User: The target is the flagellar hook assembly protein FlgD from Pannonibacter.

Target sequence: MSANVASVISSSGLGYLGQTVEAYGNTNTLTDGSATWGYTLDQSAESVTISIYDESGTKVWSGEGGTEAGSHSFTWDGTTTSGTQLEDGGVYTISISATDSSGSEIDGTTTVKGTVTGVDTSGTSSVLKIGGASVLVSNVISIG

Starting minibinder: HRKKYYIFFKSKEDFEKLYEYAELIKYEEDDDITFSILKDKDGWIWRVFGDKKGNYFFPAFKEN

The predicted pose of the binder on its target:
Amino acid sequence: MSANVASVISSSGLGYLGQTVEAYGNTNTLTDGSATWGYTLDQSAESVTISIYDESGTKVWSGEGGTEAGSHSFTWDGTTTSGTQLEDGGVYTISISATDSSGSEIDGTTTVKGTVTGVDTSGTSSVLKIGGASVLVSNVISIG
Amino acid sequence: HRKKYYIFFKSKEDFEKLYEYAELIKYEEDDDITFSILKDKDGWIWRVFGDKKGNYFFPAFKEN
Repeated sequence: MSANVASVISSSGLGYLGQTVEAYGNTNTLTDGSATWGYTLDQSAESVTISIYDESGTKVWSGEGGTEAGSHSFTWDGTTTSGTQLEDGGVYTISISATDSSGSEIDGTTTVKGTVTGVDTSGTSSVLKIGGASVLVSNVISIG
Repeated sequence: HRKKYYIFFKSKEDFEKLYEYAELIKYEEDDDITFSILKDKDGWIWRVFGDKKGNYFFPAFKEN
């Protein structure tokens, strides 16, 4: 075993407790009437469609998103496309579909951001609790 | 008393290994994503989203 102490501490994720982090992830929890995700487009899109799915795989909301290349923030208010308000505590998954002017798909990534309230070090890789989401420490992009 | 674990698949191969490991209970898809419910031999229920290209990581979660 040859991991240095700084590397082990960073890999364990214990230094993240109480910190606000952003990490790759598609899943978040509806809390206080909203759920927020980030998404990043590799290039400017002609069209962006945002879809929200519940834990059963049902698409509960769909709408348009920002199309400029780079990072975006999307906050969902917990209402279905038909106007029904969903209760807090549910876990939802976002999908971003972006196309250019030729109709070709544009790749992008999704993120979640929040304050780390827990760290699970029991596995090979540590998992951070960020609000209602759980992410691998290795997927953290930034702190702060 | 339920525990939920969110699992991030890093490749199509890792995503597809779950289908070999666990029994598929439900499968649905739309134009953009696939959704699967699987049950493993330890009794955990897995809910997994994927894309139709198999190149994306989607968070999955499991609970007992």

All structures and outcomes here are computed predictions, unconfirmed by measurement.

Binder Lys53 lies against target Glu105 and forms a salt bridge with it. Does changing lysine 53 to histidine make a better binder?

Reply: No, it is predicted to be poorer, so the starting design stays. The variant cannot be placed reliably on the target. Histidine is shorter and mostly uncharged, so it probably cannot keep the salt bridge.

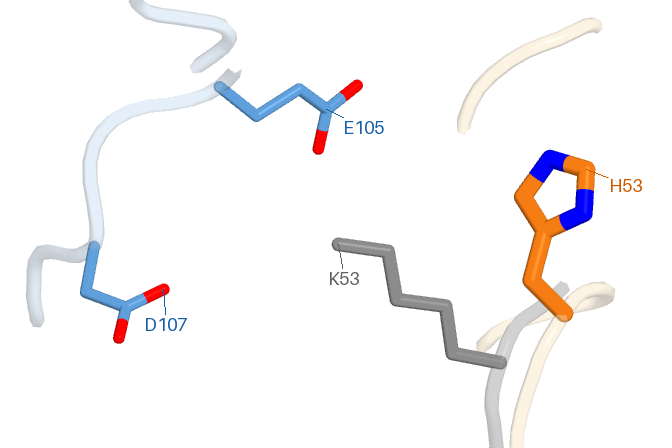
Lysine 53 to histidine, with the old side chain gray, the new one orange, and target Glu105 and Asp107 blue. Each close-up shows one of several predicted models, with close polar atoms joined by dashes; the text follows the consensus of the predictions, so the two can differ.

User: Binder Phe35, on the second strand, rests on target Ser56 and Gly57. Is phenylalanine 35 to glutamine worth it?

Reply: Probably not; binding is predicted to fall. No clear binding arrangement emerges. Glycine leaves the target backbone exposed, and a flat ring likely covers it better than a flexible, polar side chain.

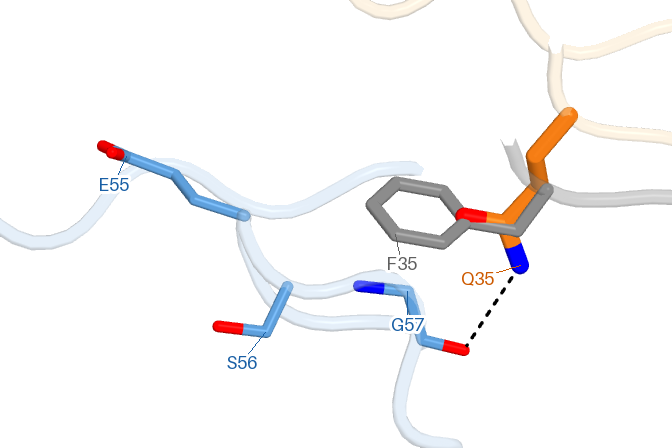
Phenylalanine 35 to glutamine, beside target Glu55, Ser56 and Gly57.

User: Estimate the effect of lysine 17 to glutamate with aspartate 32 to phenylalanine. The binder's helical Lys17 has no lasting target contact, while its loop residue Asp32 grazes target Ser51, Tyr53, Ser95 and Ser97.

Reply: The pair is predicted to improve binding, and both are carried forward. Binder Glu17 makes no lasting contact either, but Phe32 settles on target Thr49 and Ser97, and binder Glu63 no longer sits near the like-charged target Glu55. A ring covering the strand surface is a plausible cause, though neither replacement is tested alone.

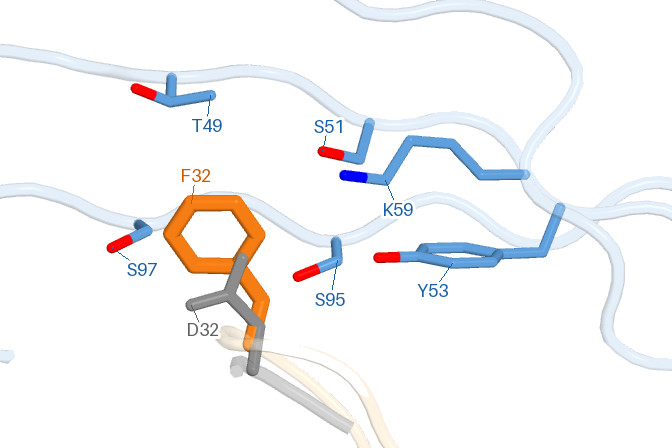
Aspartate 32 to phenylalanine, with target residues including Thr49, Tyr53 and Ser97.

User: Binder Phe61, in a loop, leans on target Glu55. Report the expected outcome of phenylalanine 61 to lysine.

Reply: Predicted to be comparable to the best design so far, which stays. The lysine only brushes target Glu55, and binder Lys4 loses its salt bridge to that residue. The ring apparently contributes little in this arrangement.

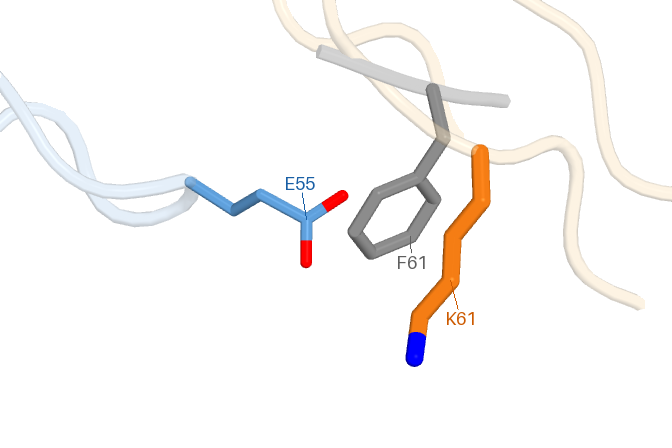
Phenylalanine 61 to lysine, near target Glu55.

User: Binder loop residue Ile7 has no consistent target contact. Is the isoleucine 7 to aspartate variant a stronger binder?

Reply: Yes, it is predicted to be stronger, and it becomes the best design so far. The aspartate finds no consistent partner either, so the contacts do not explain the gain.

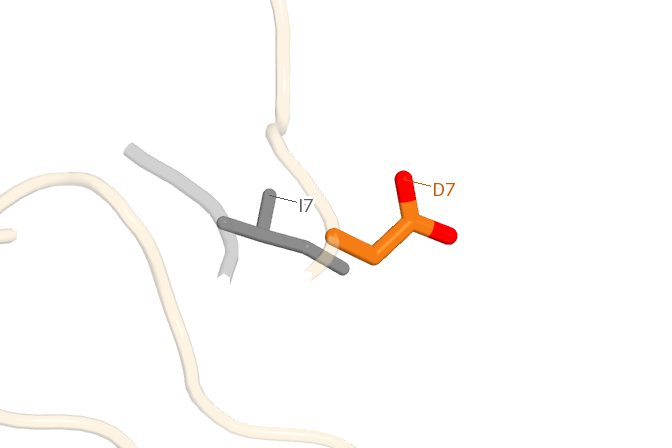
Isoleucine 7 to aspartate, with the old binder overlaid on the new pose and no target residue close enough to draw.

User: Binder Phe58, in a loop, skims target Gly25 and Asn26. What would you expect from phenylalanine 58 to lysine?

Reply: Weaker predicted binding, so phenylalanine stays. The lysine grazes target Thr27, the binder shifts, and its Phe8 leaves target Ser134, Val135 and Leu136. That lost packing may matter more than the local change.

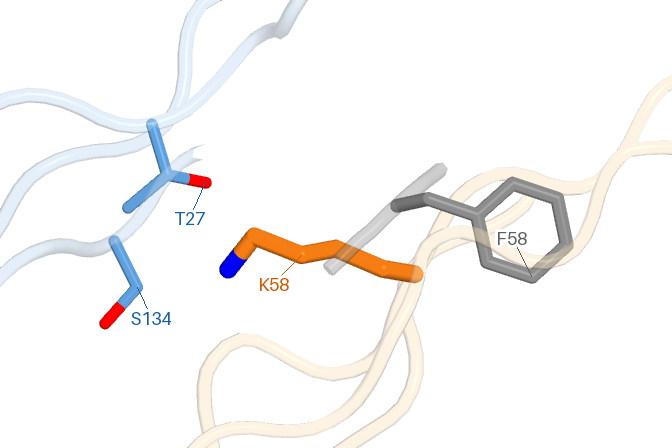
Phenylalanine 58 to lysine, with target Thr27 and Ser134.

User: Binder Phe49, on the third strand, sits against target Tyr53, Gly57 and Thr93. Does phenylalanine 49 to tyrosine make a better binder?

Reply: No, a far poorer one is predicted, and it is dropped. Tyrosine keeps those neighbors and adds a hydrogen bond to the backbone of target Asp54, but the binder moves. Making room for the hydroxyl probably disturbs the wider fit more than the bond can repay.

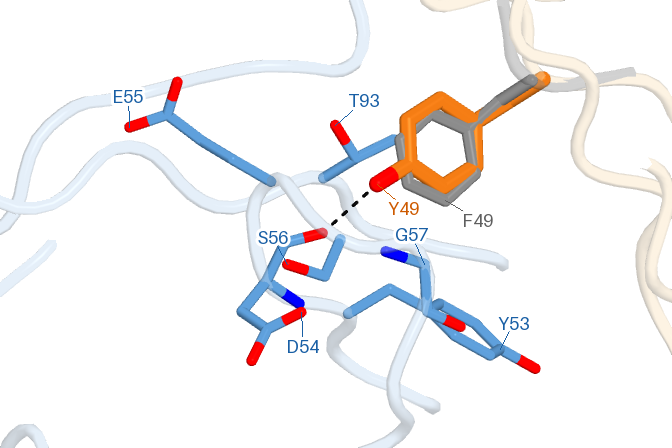
Phenylalanine 49 to tyrosine, among target Tyr53, Asp54, Gly57 and Thr93.

User: Binder loop residue Tyr6 touches target Ser134 and hydrogen-bonds to the backbone of target Gly132. Is tyrosine 6 to phenylalanine worthwhile?

Reply: Probably not; modelled binding falls, so tyrosine stays. The new ring has no stable contact, the binder shifts, and its Phe8 loses target Ser134 and Val135. The hydroxyl likely helps anchor this loop.

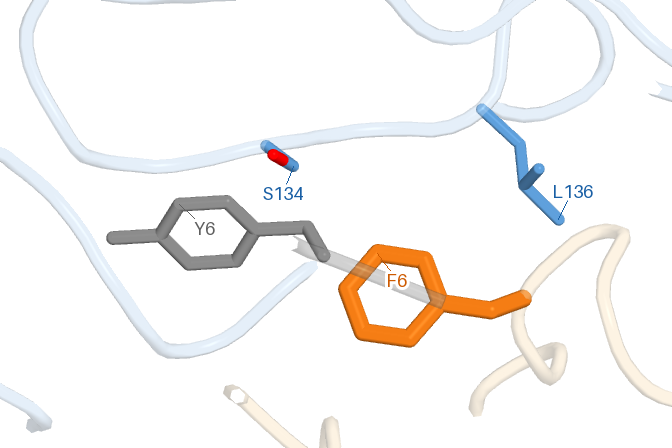
Tyrosine 6 to phenylalanine near target Ser134 and Leu136, with the old binder overlaid on the new pose.

User: Estimate what phenylalanine 35 to isoleucine does, where the binder's ring covers target Ser56 and Gly57.

Reply: It is predicted to impair binding severely and is not kept. The binder's placement becomes uncertain. Since glutamine also fares poorly, the site seems to need the ring's flat shape, and hydrophobicity alone is not enough.

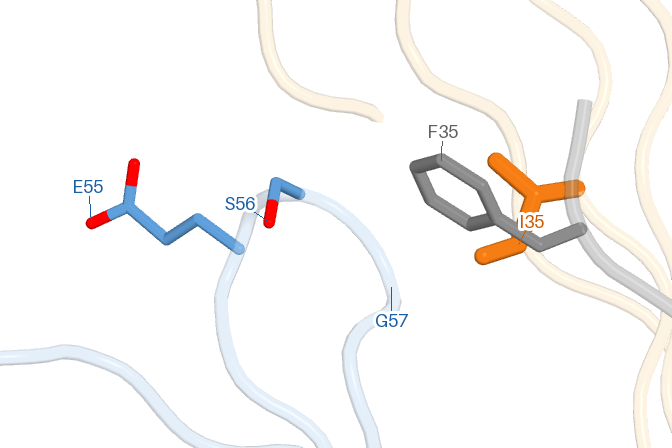
Phenylalanine 35 to isoleucine, beside target Glu55, Ser56 and Gly57.

User: Binder Phe32 contacts target Thr49 and Ser97, and its loop neighbor Ile33 contacts target Tyr53. Report the expected outcome of phenylalanine 32 to glycine with isoleucine 33 to tyrosine.

Reply: Predicted to be much impaired, so neither is kept. No dependable complex emerges. Glycine removes the ring and loosens the loop, while tyrosine may crowd target Tyr53, but their effects cannot be separated.

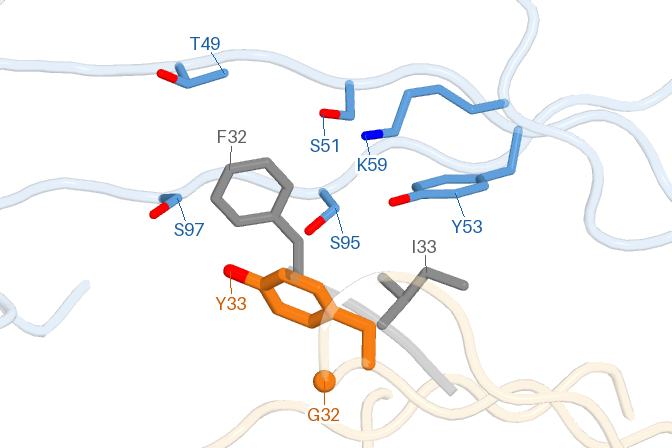
Phenylalanine 32 to glycine and isoleucine 33 to tyrosine, with target residues including Thr49, Tyr53 and Ser97.

User: Binder Phe9, in a loop, makes no persistent target contact. Is the phenylalanine 9 to isoleucine variant stronger?

Reply: Yes, stronger by prediction, and it is now the best design so far. Isoleucine makes no persistent contact either, but the binder repositions: its Phe8 meets target Ser125, its Arg47 meets target Glu55, and its Pro59 meets target Leu136. The benefit is probably indirect, through how the binder settles.

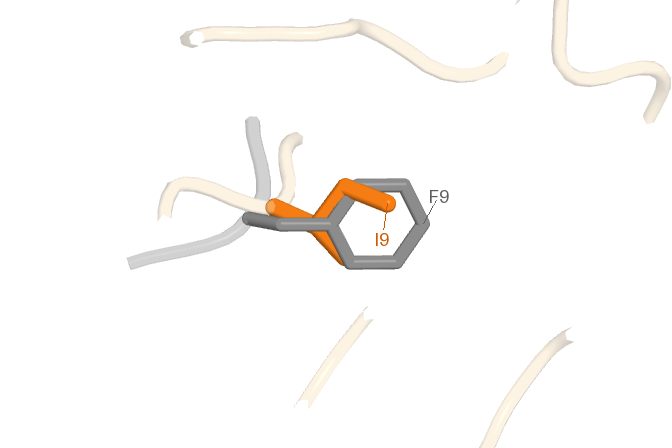
Phenylalanine 9 to isoleucine, with no target residue close enough to draw.

User: Binder loop residue Phe57 lies across target Asn26, Thr93 and Ser95. What should phenylalanine 57 to glutamine do to binding?

Reply: It is expected to weaken it greatly, so the ring stays. Glutamine retains only target Asn26, the binder shifts, and the packing just gained by its Phe8, Arg47 and Pro59 disappears. The broad ring likely braces that orientation.

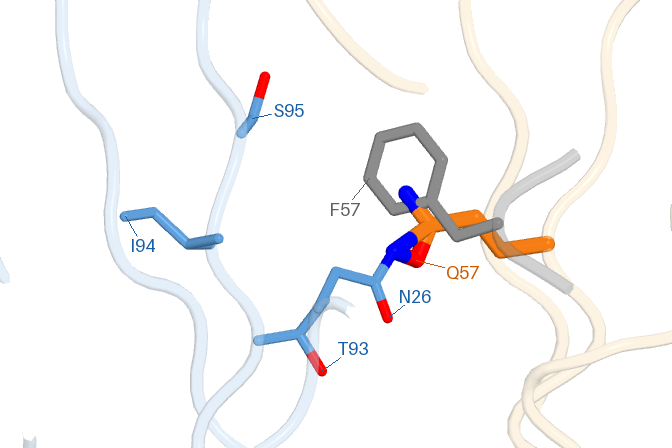
Phenylalanine 57 to glutamine, with target Asn26, Thr93, Ile94 and Ser95.

User: Binder Ser11 is a loop residue without a regular target partner. Does serine 11 to threonine make a better binder?

Reply: Yes, it is predicted to be better and is carried forward. Threonine has no regular partner either. Its branching might steady the loop, but the contacts offer no explanation.

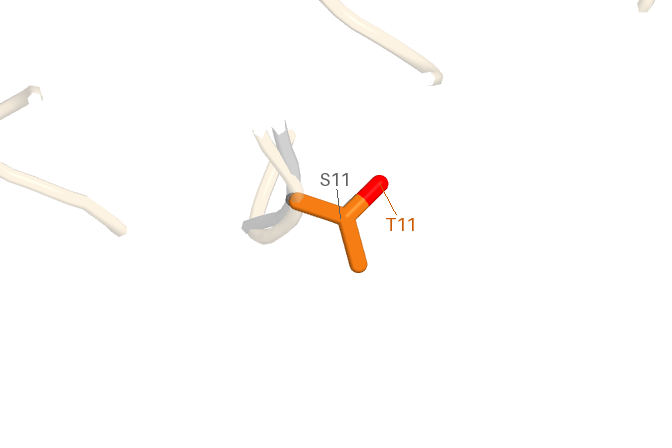
Serine 11 to threonine, with no target residue near enough to show.

User: Binder Phe61 now nestles against target Val127, Ser134, Val135 and Leu136. Is phenylalanine 61 to lysine worth it in this setting?

Reply: Probably not; binding is predicted to fall sharply, and the variant is dropped. Lysine merely brushes target Glu55. The binder moves, its Phe8 trades target Ser125 for Val127, its Arg47 loses a salt bridge to target Glu55, and its Phe57 leaves target Ser95. The earlier neutral replacement is likely costly now because the ring occupies a largely hydrophobic patch.

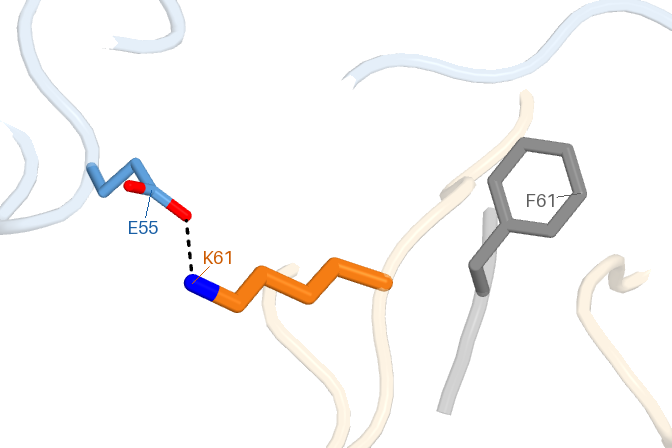
Phenylalanine 61 to lysine near target Glu55, with the old binder overlaid on the new pose.

User: Binder Ile33 presses against target Tyr53. Estimate the effect of isoleucine 33 to glutamine.

Reply: It is predicted to impair binding greatly, so isoleucine stays. The variant has no trustworthy placement. A polar amide is probably a poor substitute for a compact hydrophobic group against the target's ring.

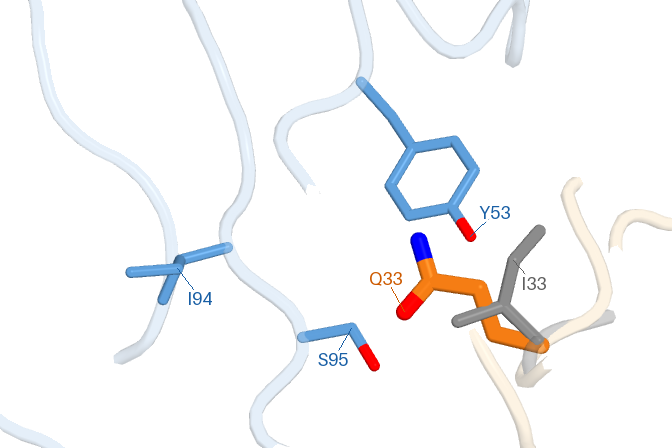
Isoleucine 33 to glutamine, overlaid on the earlier design's pose, with target Tyr53, Ile94 and Ser95.

User: Binder Asp7 now hydrogen-bonds to the backbone and side chain of target Thr124, and binder Phe32 still covers target Thr49 and Ser97. Report the expected outcome of aspartate 7 to histidine with phenylalanine 32 to aspartate.

Reply: Expected to be much impaired relative to the best design so far, which stays. Histidine loses those bonds, and the new aspartate only skims the target around Tyr53 and Ser97. The binder shifts, gaining packing at target Ser134 and Val135 but losing some at Ser125, Val127 and Leu136. Either replacement, or both, could be responsible.

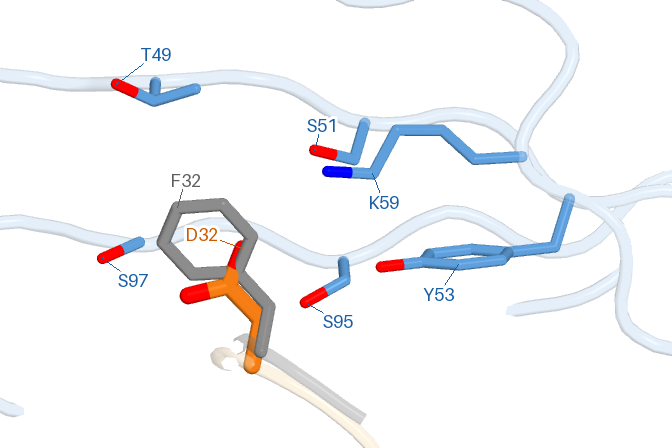
Phenylalanine 32 to aspartate, with target residues including Thr49, Tyr53 and Ser97.

User: Binder Phe49 still meets target Tyr53, Gly57 and Thr93. Is the phenylalanine 49 to leucine variant stronger?

Reply: No, it is predicted to be far weaker and is discarded. Its position on the target is unresolved. With tyrosine also unfavorable, the site seems closely matched to phenylalanine's size and shape.

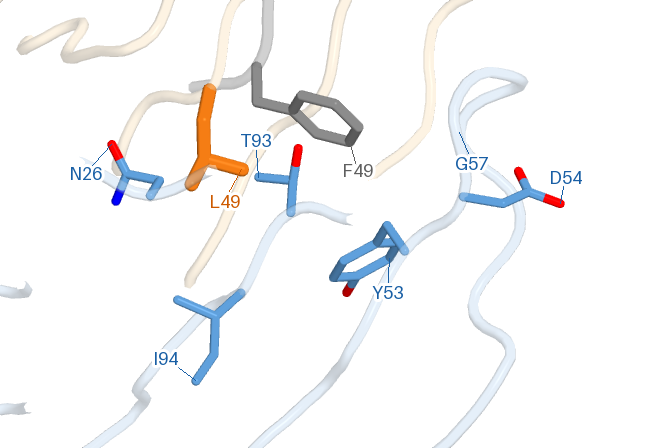
Phenylalanine 49 to leucine, with target residues including Tyr53, Gly57 and Thr93.

User: Binder Phe8 rests on target Ser125 and Leu136, and binder Phe35 on target Ser56 and Gly57. What would you expect from phenylalanine 8 to leucine with phenylalanine 35 to valine?

Reply: Much weaker predicted binding, so both rings stay. No reliable arrangement appears. Valine at binder position 35 may fail as isoleucine does, which leaves the leucine's own effect unknown.

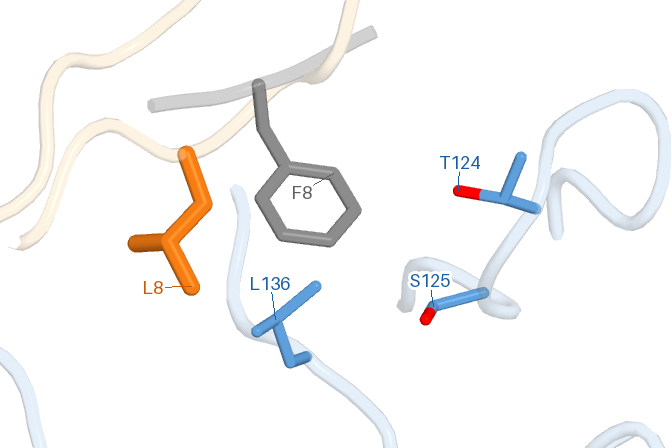
Phenylalanine 8 to leucine, overlaid on the earlier design's pose, with target Thr124, Ser125 and Leu136.

User: Binder Lys26, on the first strand, hydrogen-bonds to the backbone of target Ser56, while binder Phe49 contacts target Tyr53, Gly57 and Thr93. Does lysine 26 to isoleucine with phenylalanine 49 to valine make a better binder?

Reply: No, it is predicted to be far poorer, and neither is kept. The complex is too uncertain to assign contacts. Isoleucine's side chain cannot make the hydrogen bond, and valine probably underfills the ring's site, though each one's share is unknown.

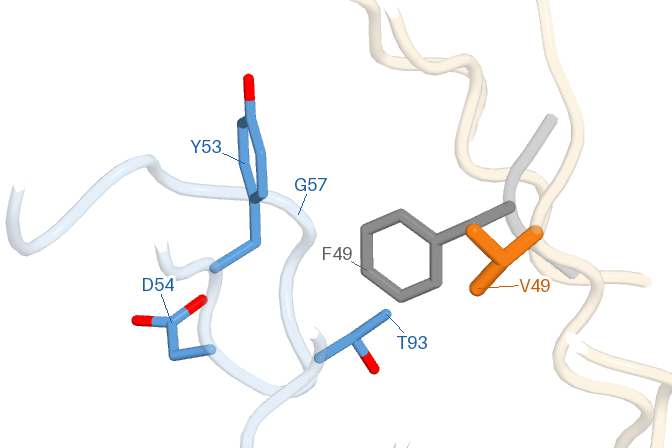
Phenylalanine 49 to valine, overlaid on the earlier design's pose, with target Tyr53, Asp54, Gly57 and Thr93.

User: Which design is best overall?

Reply: The one combining isoleucine 7 to aspartate, phenylalanine 9 to isoleucine, serine 11 to threonine, lysine 17 to glutamate and aspartate 32 to phenylalanine. It is predicted to bind far better than the start, with a confidently modelled interface.

Its sequence: HRKKYYDFIKTKEDFEELYEYAELIKYEEDDFITFSILKDKDGWIWRVFGDKKGNYFFPAFKEN

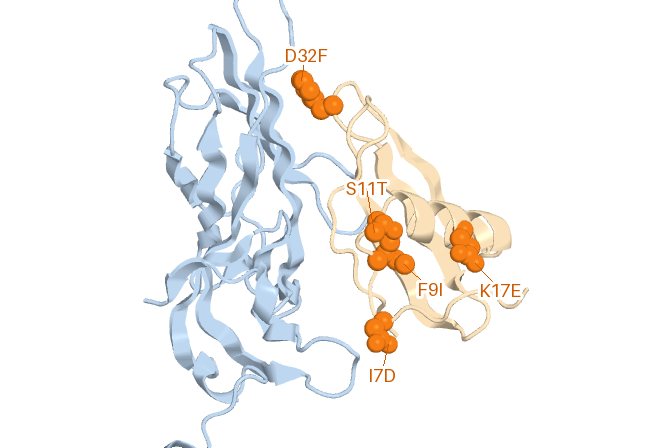
The final complex, with the target pale blue, the binder pale orange, and side chains that differ from the start as orange spheres.

User: What does this target want from a binder?

Reply: The predictions favor flat rings and hydrophobic packing around target Tyr53, Gly57 and Thr93, supplied by phenylalanine at binder positions 35, 49 and 57 and isoleucine at 33. Binder Phe61 covers the patch around target Val127 and Leu136. Binder Phe8 and Phe32 extend the packing, though neither is tested alone.

Polar contacts surround these rings. Binder Asp7 bonds to target Thr124, binder Lys26 to target Ser56, binder Asp30 to target Tyr53 and Lys59, and binder Arg47 to target Glu55. The predictions also favor keeping the binder's Tyr6, Lys53 and Phe58, along with Ile9 and Thr11, which seem to help indirectly.

They disfavor aliphatic or polar substitutes for the central rings, a hydroxyl on binder Phe49, glutamine at binder position 33, and lysine at 61 once that position sits on the hydrophobic patch.